Designing a minibinder against an acyl carrier protein

The starting design is a 93-residue helical minibinder that rests its first and fourth helices against the target, an acyl carrier protein from Streptomycetaceae.

Target sequence: MAEQLTSERLFVILRECAGEDDAAASGDNRIDMEFTALGYDSLALLEATARVSREYGVEIPEEALADVKTPGQFLAVVNPLTAG

Starting design: SRRLERRMDRLEEALRRYAAEIPPGELEPAIDVAVAVAERGGDTEESARALDEALRAIDRLARRHVRSERRARMVVMLYADYARVAARVARAR

In silico complex, binder last:
């Protein structure tokens, strides 16, 4: 229950939820790119959020995700919850 | 394209879940509009205008009925993606 979500694991989950690897193969800063720029639609993000909640045993409040547009922002919201 | 049709169905299911606070009498016509726009063809100026009007309409419904700002944004995003996939399904036929 104290396991931290890594960027590597998050990208694996996103790829699986999209059904194929739609992530841009650009740059070293994918963690700071918006999900839409990486090729992930709203369903992929929704399913990834549900998967992370189930896998890490956390409930992610929708308000906490209100300003999340990038994988880095997603990690910043989720990881404090896994610590509790 | 059964893969696209399944994606379309999954998007509709998610949309309805996130839009549960929108009265069915307003949500169902909005969903029907997305399908109608998709079936008319996606690349005409008329179709693009119709989609834009549909997006503004669902945005108004979401802002009016959906309490959470995040969920309201999700409703609009899911709707837009639903319309895009529906157009791809229509073109594949």
């Amino acid at each position: 229950m104290a396991e931290q979500l890594t960027s590597e694991r998050l990208f694996v989950i996103l790829r699986e939820c999209a059904g194929e690897d739609d992530a841009a193969a650009s740059g070293d800063n994918r963690i700071d790119m918006e999900f839409t720029a990486l090729g992930y639609d709203s369903l992929a993000l929704l399913e990834a959020t549900a998967r992370v909640s189930r896998e890490y045993g956390v409930e992610i409040p929708e308000e906490a995700l209100a300003d999340v547009k990038t994988p880095g922002q997603f990690l910043a919201v989720v990881n404090p919850l896994t610590a509790g | 394209s059964r893969r696209l049709e399944r994606r379309m169905d999954r998007l509709e299911e998610a949309l309805r879940r996130y839009a549960a606070e929108i009265p069915p009498g307003e949500l169902e016509p909005a969903i029907d509009v997305a399908v109608a726009v998709a079936e008319r063809g996606g690349d005409t100026e008329e179709s693009a205008r119709a989609l834009d009007e549909a997006l503004r309409a669902i945005d108004r419904l979401a802002r009016r009925h959906v309490r959470s700002e995040r969920r309201a944004r999700m409703v609009v995003m899911l709707y837009a993606d639903y319309a895009r996939v529906a157009a791809r399904v229509a073109r594949a036929r």

On binder helix 1, R3, R7 and R10 form salt bridges with target E20, D41 and E47. Binder R7 and L11 lie against target L43, and binder Y18 against target L46. On helix 4, R70 and R71 meet target E62, while M77 rests on target S42. Binder D81 hydrogen-bonds to that serine, close to the like charge of target D41.

All structures and outcomes here are predictions, with no measured affinities behind them. Each variant is made by editing the best design so far and is compared with it.

1. L11→V/S68→M/D81→H ranks worse and is set aside. Originally, binder L11 touches target L43, loop residue S68 grazes target E62, and D81 hydrogen-bonds to target S42. The model cannot place the variant reliably. A shortened hydrophobic side chain or lost hydrogen bonds could be responsible, but the edits cannot be separated.

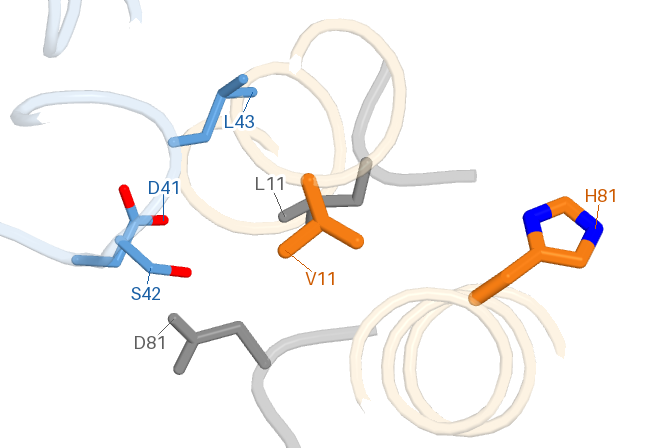
D81→H and L11→V near target D41, S42 and L43, laid onto the earlier design's pose, with old side chains gray, new ones orange and target residues blue. In every panel, a dashed line is a polar contact in that particular model; the discussion ignores those that don't recur across predictions.

2. M77→R ranks better and is carried forward. The methionine on helix 4 lay against target S42, whereas the arginine hydrogen-bonds to the backbone of target L65. Nearby, binder R70 leaves target E62 and joins binder R73 in pairing with target D67, and binder M74 gains target A66. The benefit may come from this wider resettling along an acidic surface as much as from the new hydrogen bond.

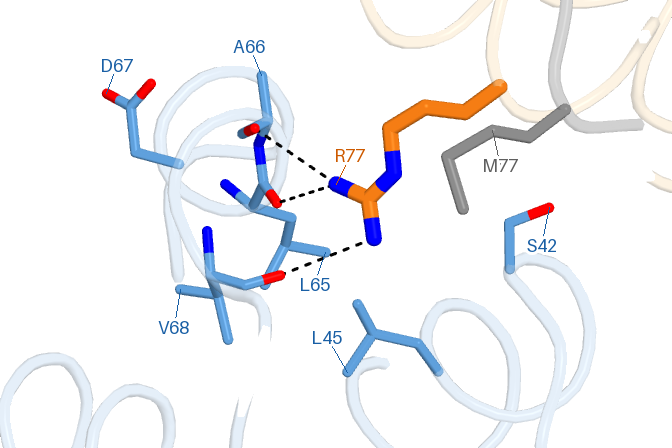
M77→R with target S42, L45 and L65 through V68.

3. L78→T is far less likely to bind, by the model, and is dropped. The leucine on helix 4 contacts target L46; with threonine, no dependable binding pose emerges. Threonine is shorter, more polar and less comfortable in a helix, so it probably covers this hydrophobic spot poorly.

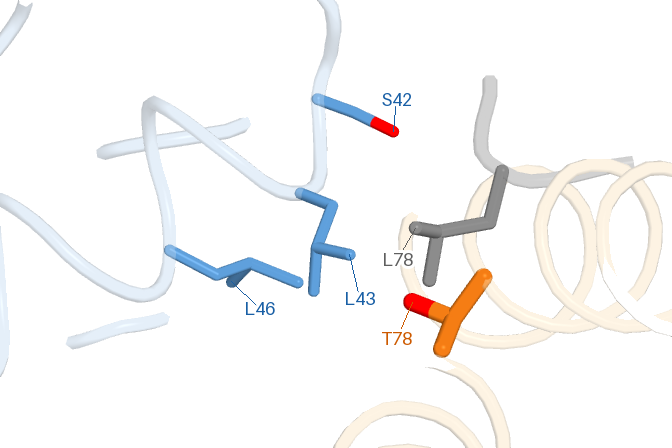
L78→T with target S42, L43 and L46.

4. With L11→R, the design ranks far worse, so the leucine stays. It sits on helix 1 against target L43, and the arginine variant has no reliable placement. Although the target is acidic overall, this position faces a nonpolar side chain, where partly burying a charge is likely to be costly.

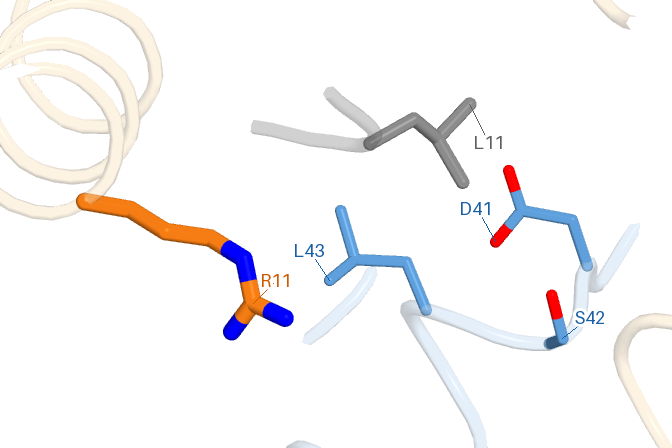
L11→R laid onto the earlier design's pose, beside target D41, S42 and L43.

5. M74→F ranks better and becomes the best design so far. The methionine on helix 4 reached target L46 and A66, while the phenylalanine lies among target S42, L45, L46 and L65. A broad, rigid ring plausibly fills this largely hydrophobic patch more completely, even though binder L78 loses its contact with target L46.

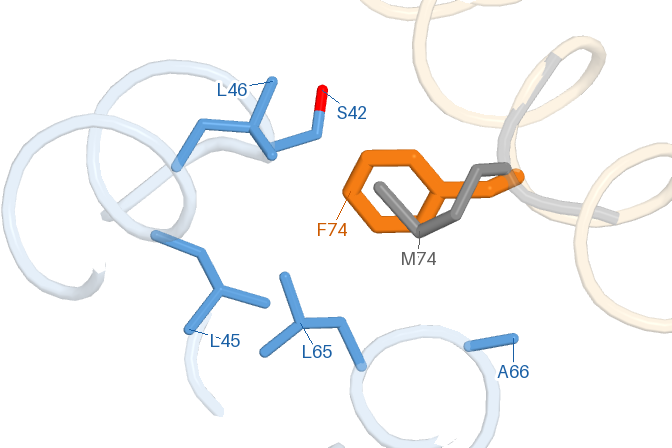
M74→F among target S42, L45, L46, L65 and A66.

6. The variant L11→F/R70→D/R77→E ranks far worse and is discarded. Beforehand, binder L11 touches target L43, R70 pairs with target D67, and R77 hydrogen-bonds to the backbone of target L65 and A66. Afterwards, the binder's position is uncertain. Two charge reversals facing an acidic surface suggest repulsion, though no single edit can be blamed.

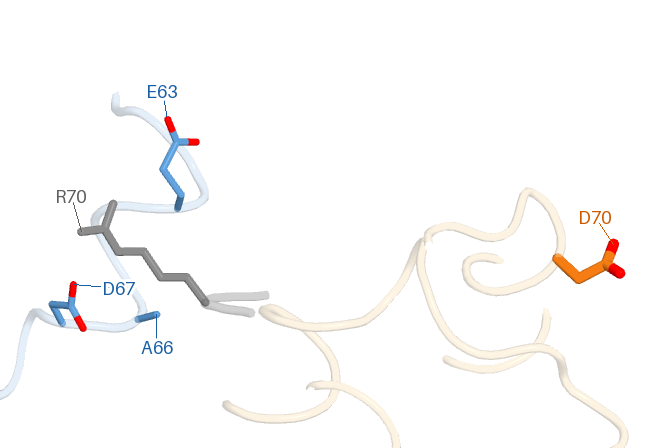
R70→D laid onto the earlier design's pose, near target E63, A66 and D67.

7. F74→I ranks worse, and phenylalanine is retained. Where the ring spanned target S42, L45, L46 and L65, isoleucine only brushes target L46 and E62. Binder R77 also loses its hydrogen bond to target L65, and binder R10 leaves target L43. New contacts from binder R3 to target D21 and binder L78 to target L46 apparently do not compensate. This site seems to need reach and breadth as well as hydrophobicity.

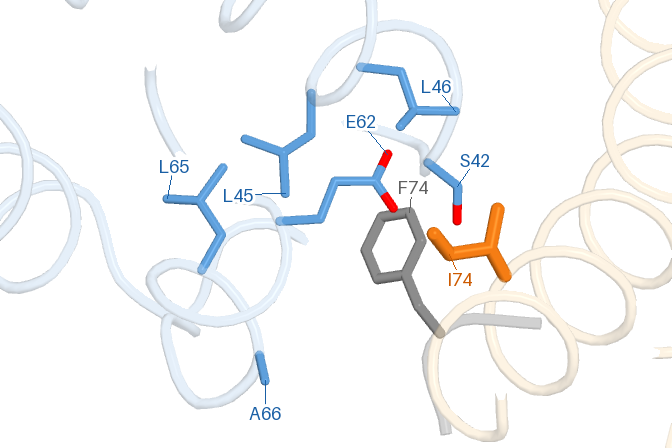
F74→I with target S42, L45, L46, E62, L65 and A66.

8. By the model, Y18→V is more likely to bind, and it is kept. The tyrosine on helix 1 lay against target L46 and E62, while valine makes only glancing contact with the glutamate. Binder R71 gains a salt bridge to target E63 and binder L78 returns to target L46, although binder R70, F74 and R77 each give up some contact. Removing a bulky ring may let helix 4 settle more favorably.

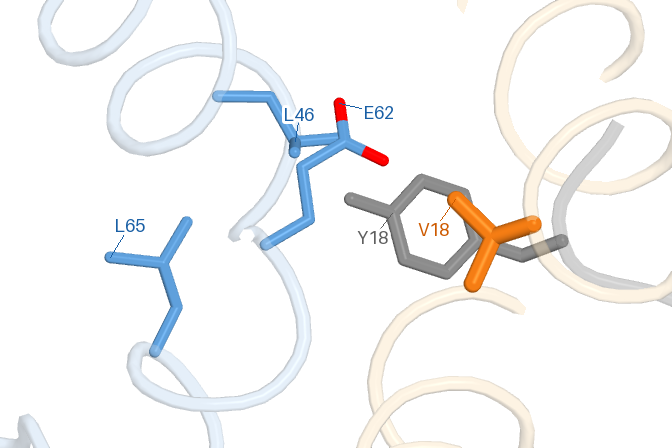
Y18→V with target L46, E62 and L65.

9. R7→Y leaves the ranking about the same and is not adopted. The arginine on helix 1 pairs with target D41, touches target L43 and hydrogen-bonds to the backbone of target A18. Tyrosine lies against D41 and L43 and hydrogen-bonds to D41. A neutral side chain offering both surface and a polar tip can apparently stand in for the salt bridge.

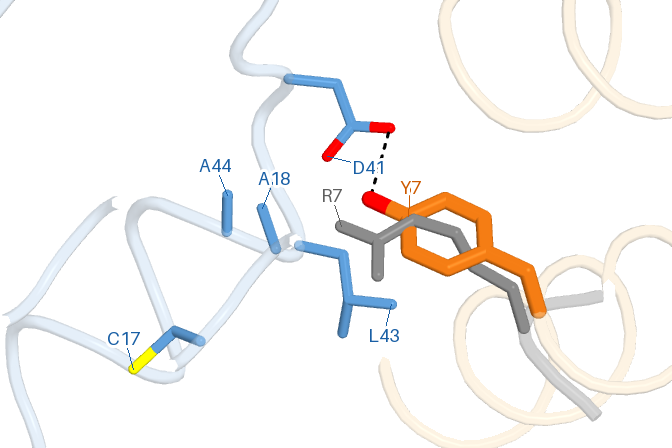
R7→Y with target C17, A18, D41, L43 and A44.

10. F74→R ranks far worse and goes no further. The ring here contacts target S42, L46, L65 and A66, and without it the model finds no convincing pose. Arginine has the length that isoleucine lacked, but its charged end is probably ill suited to this mostly nonpolar patch.

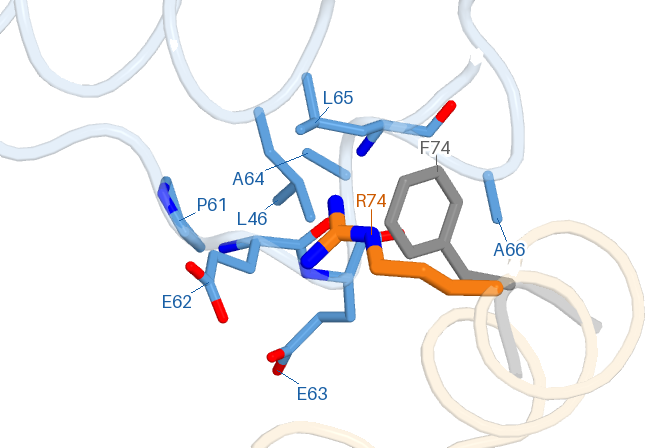
F74→R laid onto the earlier design's pose, near target L46 and P61 through A66.

11. For R7→W/R73→A/L78→V, binding is predicted to be far less likely, and none of the edits is kept. They remove the salt bridges from binder R7 to target D41 and binder R73 to target D67, and shorten the side chain lying against target S42 and L46. The resulting pose is too uncertain to read, and each edit's share of the loss is unknown.

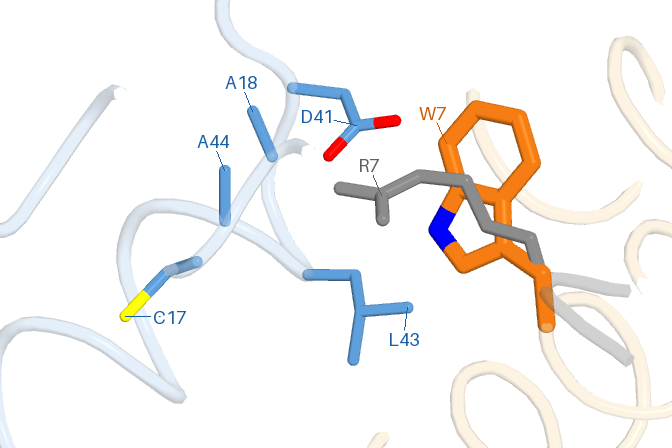
R7→W with target C17, A18, D41, L43 and A44.

12. S68→D ranks about level with the best design so far, which stands. The binder's loop serine just grazes target E63. Aspartate makes fuller contact but brings like charges together, and binder R70 loses its salt bridge to target D67. These contacts look unfavorable and do not explain the steady ranking, though an exposed loop may be forgiving.

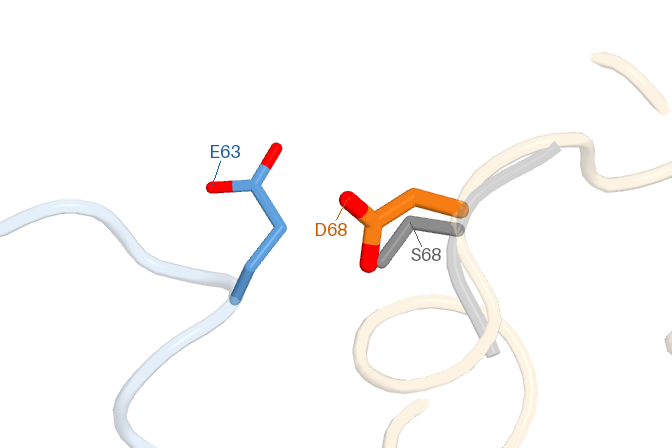
S68→D beside target E63.

13. R10→H/A14→Y/L78→V ranks far worse and is set aside. On binder helix 1, H10 still touches target L43 but loses the salt bridge to target E47. Binder Y14 reaches target S42 and L46 and hydrogen-bonds to target E62, where alanine made little contact. Binder V78 loses target L46 and scarcely reaches S42. Binder R17, R70 and F74 also lose contacts with target E62, E63 and S42, respectively. The tyrosine may be crowding its neighbors, but the other edits could equally explain the fall.

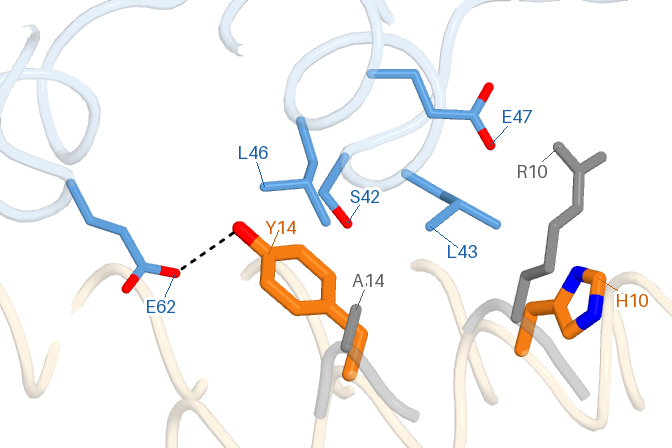
A14→Y and R10→H with target S42, L43, L46, E47 and E62.

14. I58→L/V75→I/L78→F makes little difference to the ranking and is not carried forward. Binder positions 58, on helix 3, and 75, on helix 4, have no lasting target contact before or after. Binder F78 keeps the leucine's contacts with target S42 and L46 and adds L43, while binder F74 loses S42. The two rings may simply be sharing the same surface.

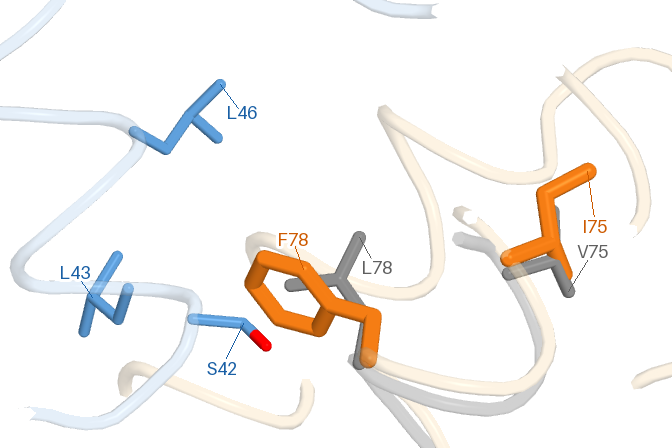
L78→F and V75→I with target S42, L43 and L46.

15. L11→F/I58→V/V75→I ranks better, and all three edits are kept. Binder F11 retains the leucine's contact with target L43 and extends to target D41. Binder positions 58 and 75 still make no steady target contact, though they could affect the binder's own packing. The ring is an appealing explanation, but it is not tested alone. Its presence here does suggest that the charge reversals were the larger problem in variant 6.

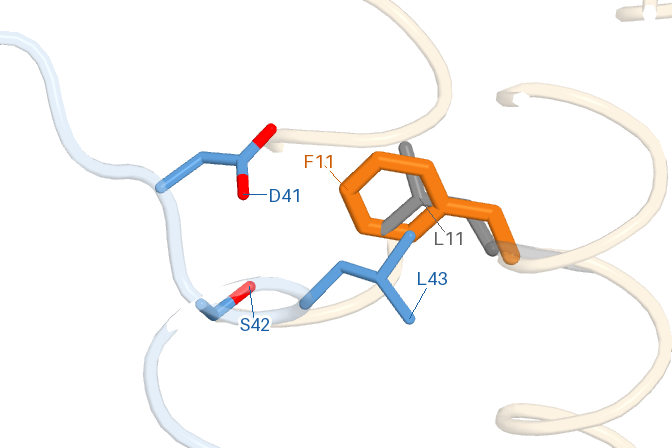
L11→F with target D41, S42 and L43.

16. V18→H is less likely to bind, by the model, so valine remains. Valine only skims target L46 and E62, whereas histidine lies against both and hydrogen-bonds to E62. Binder R70 gains a hydrogen bond to the backbone of target E63, but the salt bridges from binder R17 to target E62 and binder R71 to target E63 disappear, as does binder R73's contact with target A66. As with tyrosine, a ring here seems to gain its own contacts at its neighbors' expense.

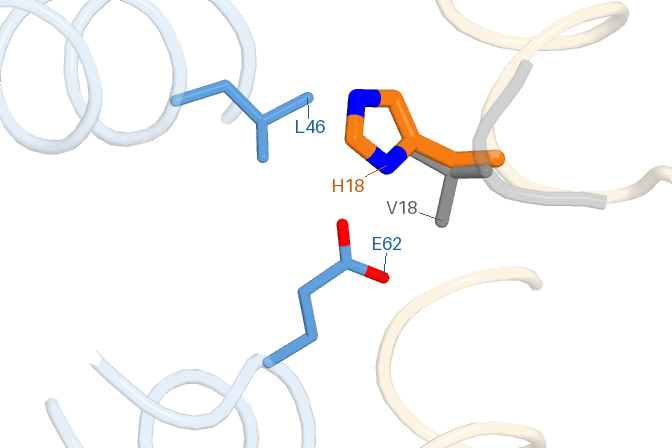
V18→H with target L46 and E62.

17. R77→I ranks about the same, and arginine stays. The arginine hydrogen-bonds to the backbone of target L65 and V68, while isoleucine only lightly touches target S42 and A66. Those hydrogen bonds therefore look dispensable in this design, and the contacts do not explain why arginine improved on methionine yet ties with isoleucine.

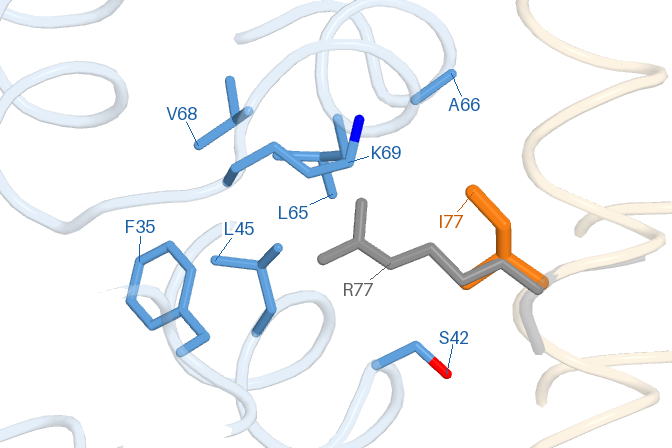
R77→I with target F35, S42, L45, L65, A66, V68 and K69.

The best design overall is variant 15, carrying L11→F/Y18→V/I58→V/M74→F/V75→I/M77→R. It ranks far better than the start, and the model is confident in its interface.

Final design: SRRLERRMDRFEEALRRVAAEIPPGELEPAIDVAVAVAERGGDTEESARALDEALRAVDRLARRHVRSERRARFIVRLYADYARVAARVARAR

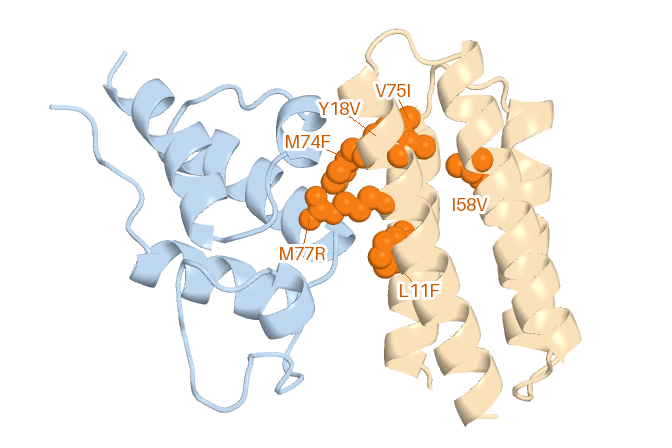
The final complex, with the target pale blue, the binder pale orange and side chains that differ from the start as orange spheres.

For this target, the predictions favor a hydrophobic center bordered by positive charge. Binder position 74 does best with phenylalanine, spanning target S42, L46, L65 and A66. Position 11 suits leucine or phenylalanine against target L43, and position 78 suits the same pair near target S42 and L46. Position 18 does better with a small valine than with either ring tried.

Around that center, binder R3, R7 and R10 pair with target D21, D41 and E47, while binder R17, R70, R71 and R73 engage target E62, E63 and D67. Binder D81 hydrogen-bonds to target S42, and binder R77 to the target backbone. Not every arginine appears essential, since tyrosine at 7 and isoleucine at 77 are each tolerated.

The predictions argue against arginine at binder positions 11 and 74, and against short, branched side chains at 74 and 78. Less certainly, because those edits come together with others, they also discourage acidic residues at 70 and 77. An added contact is best judged by what happens to the contacts around it.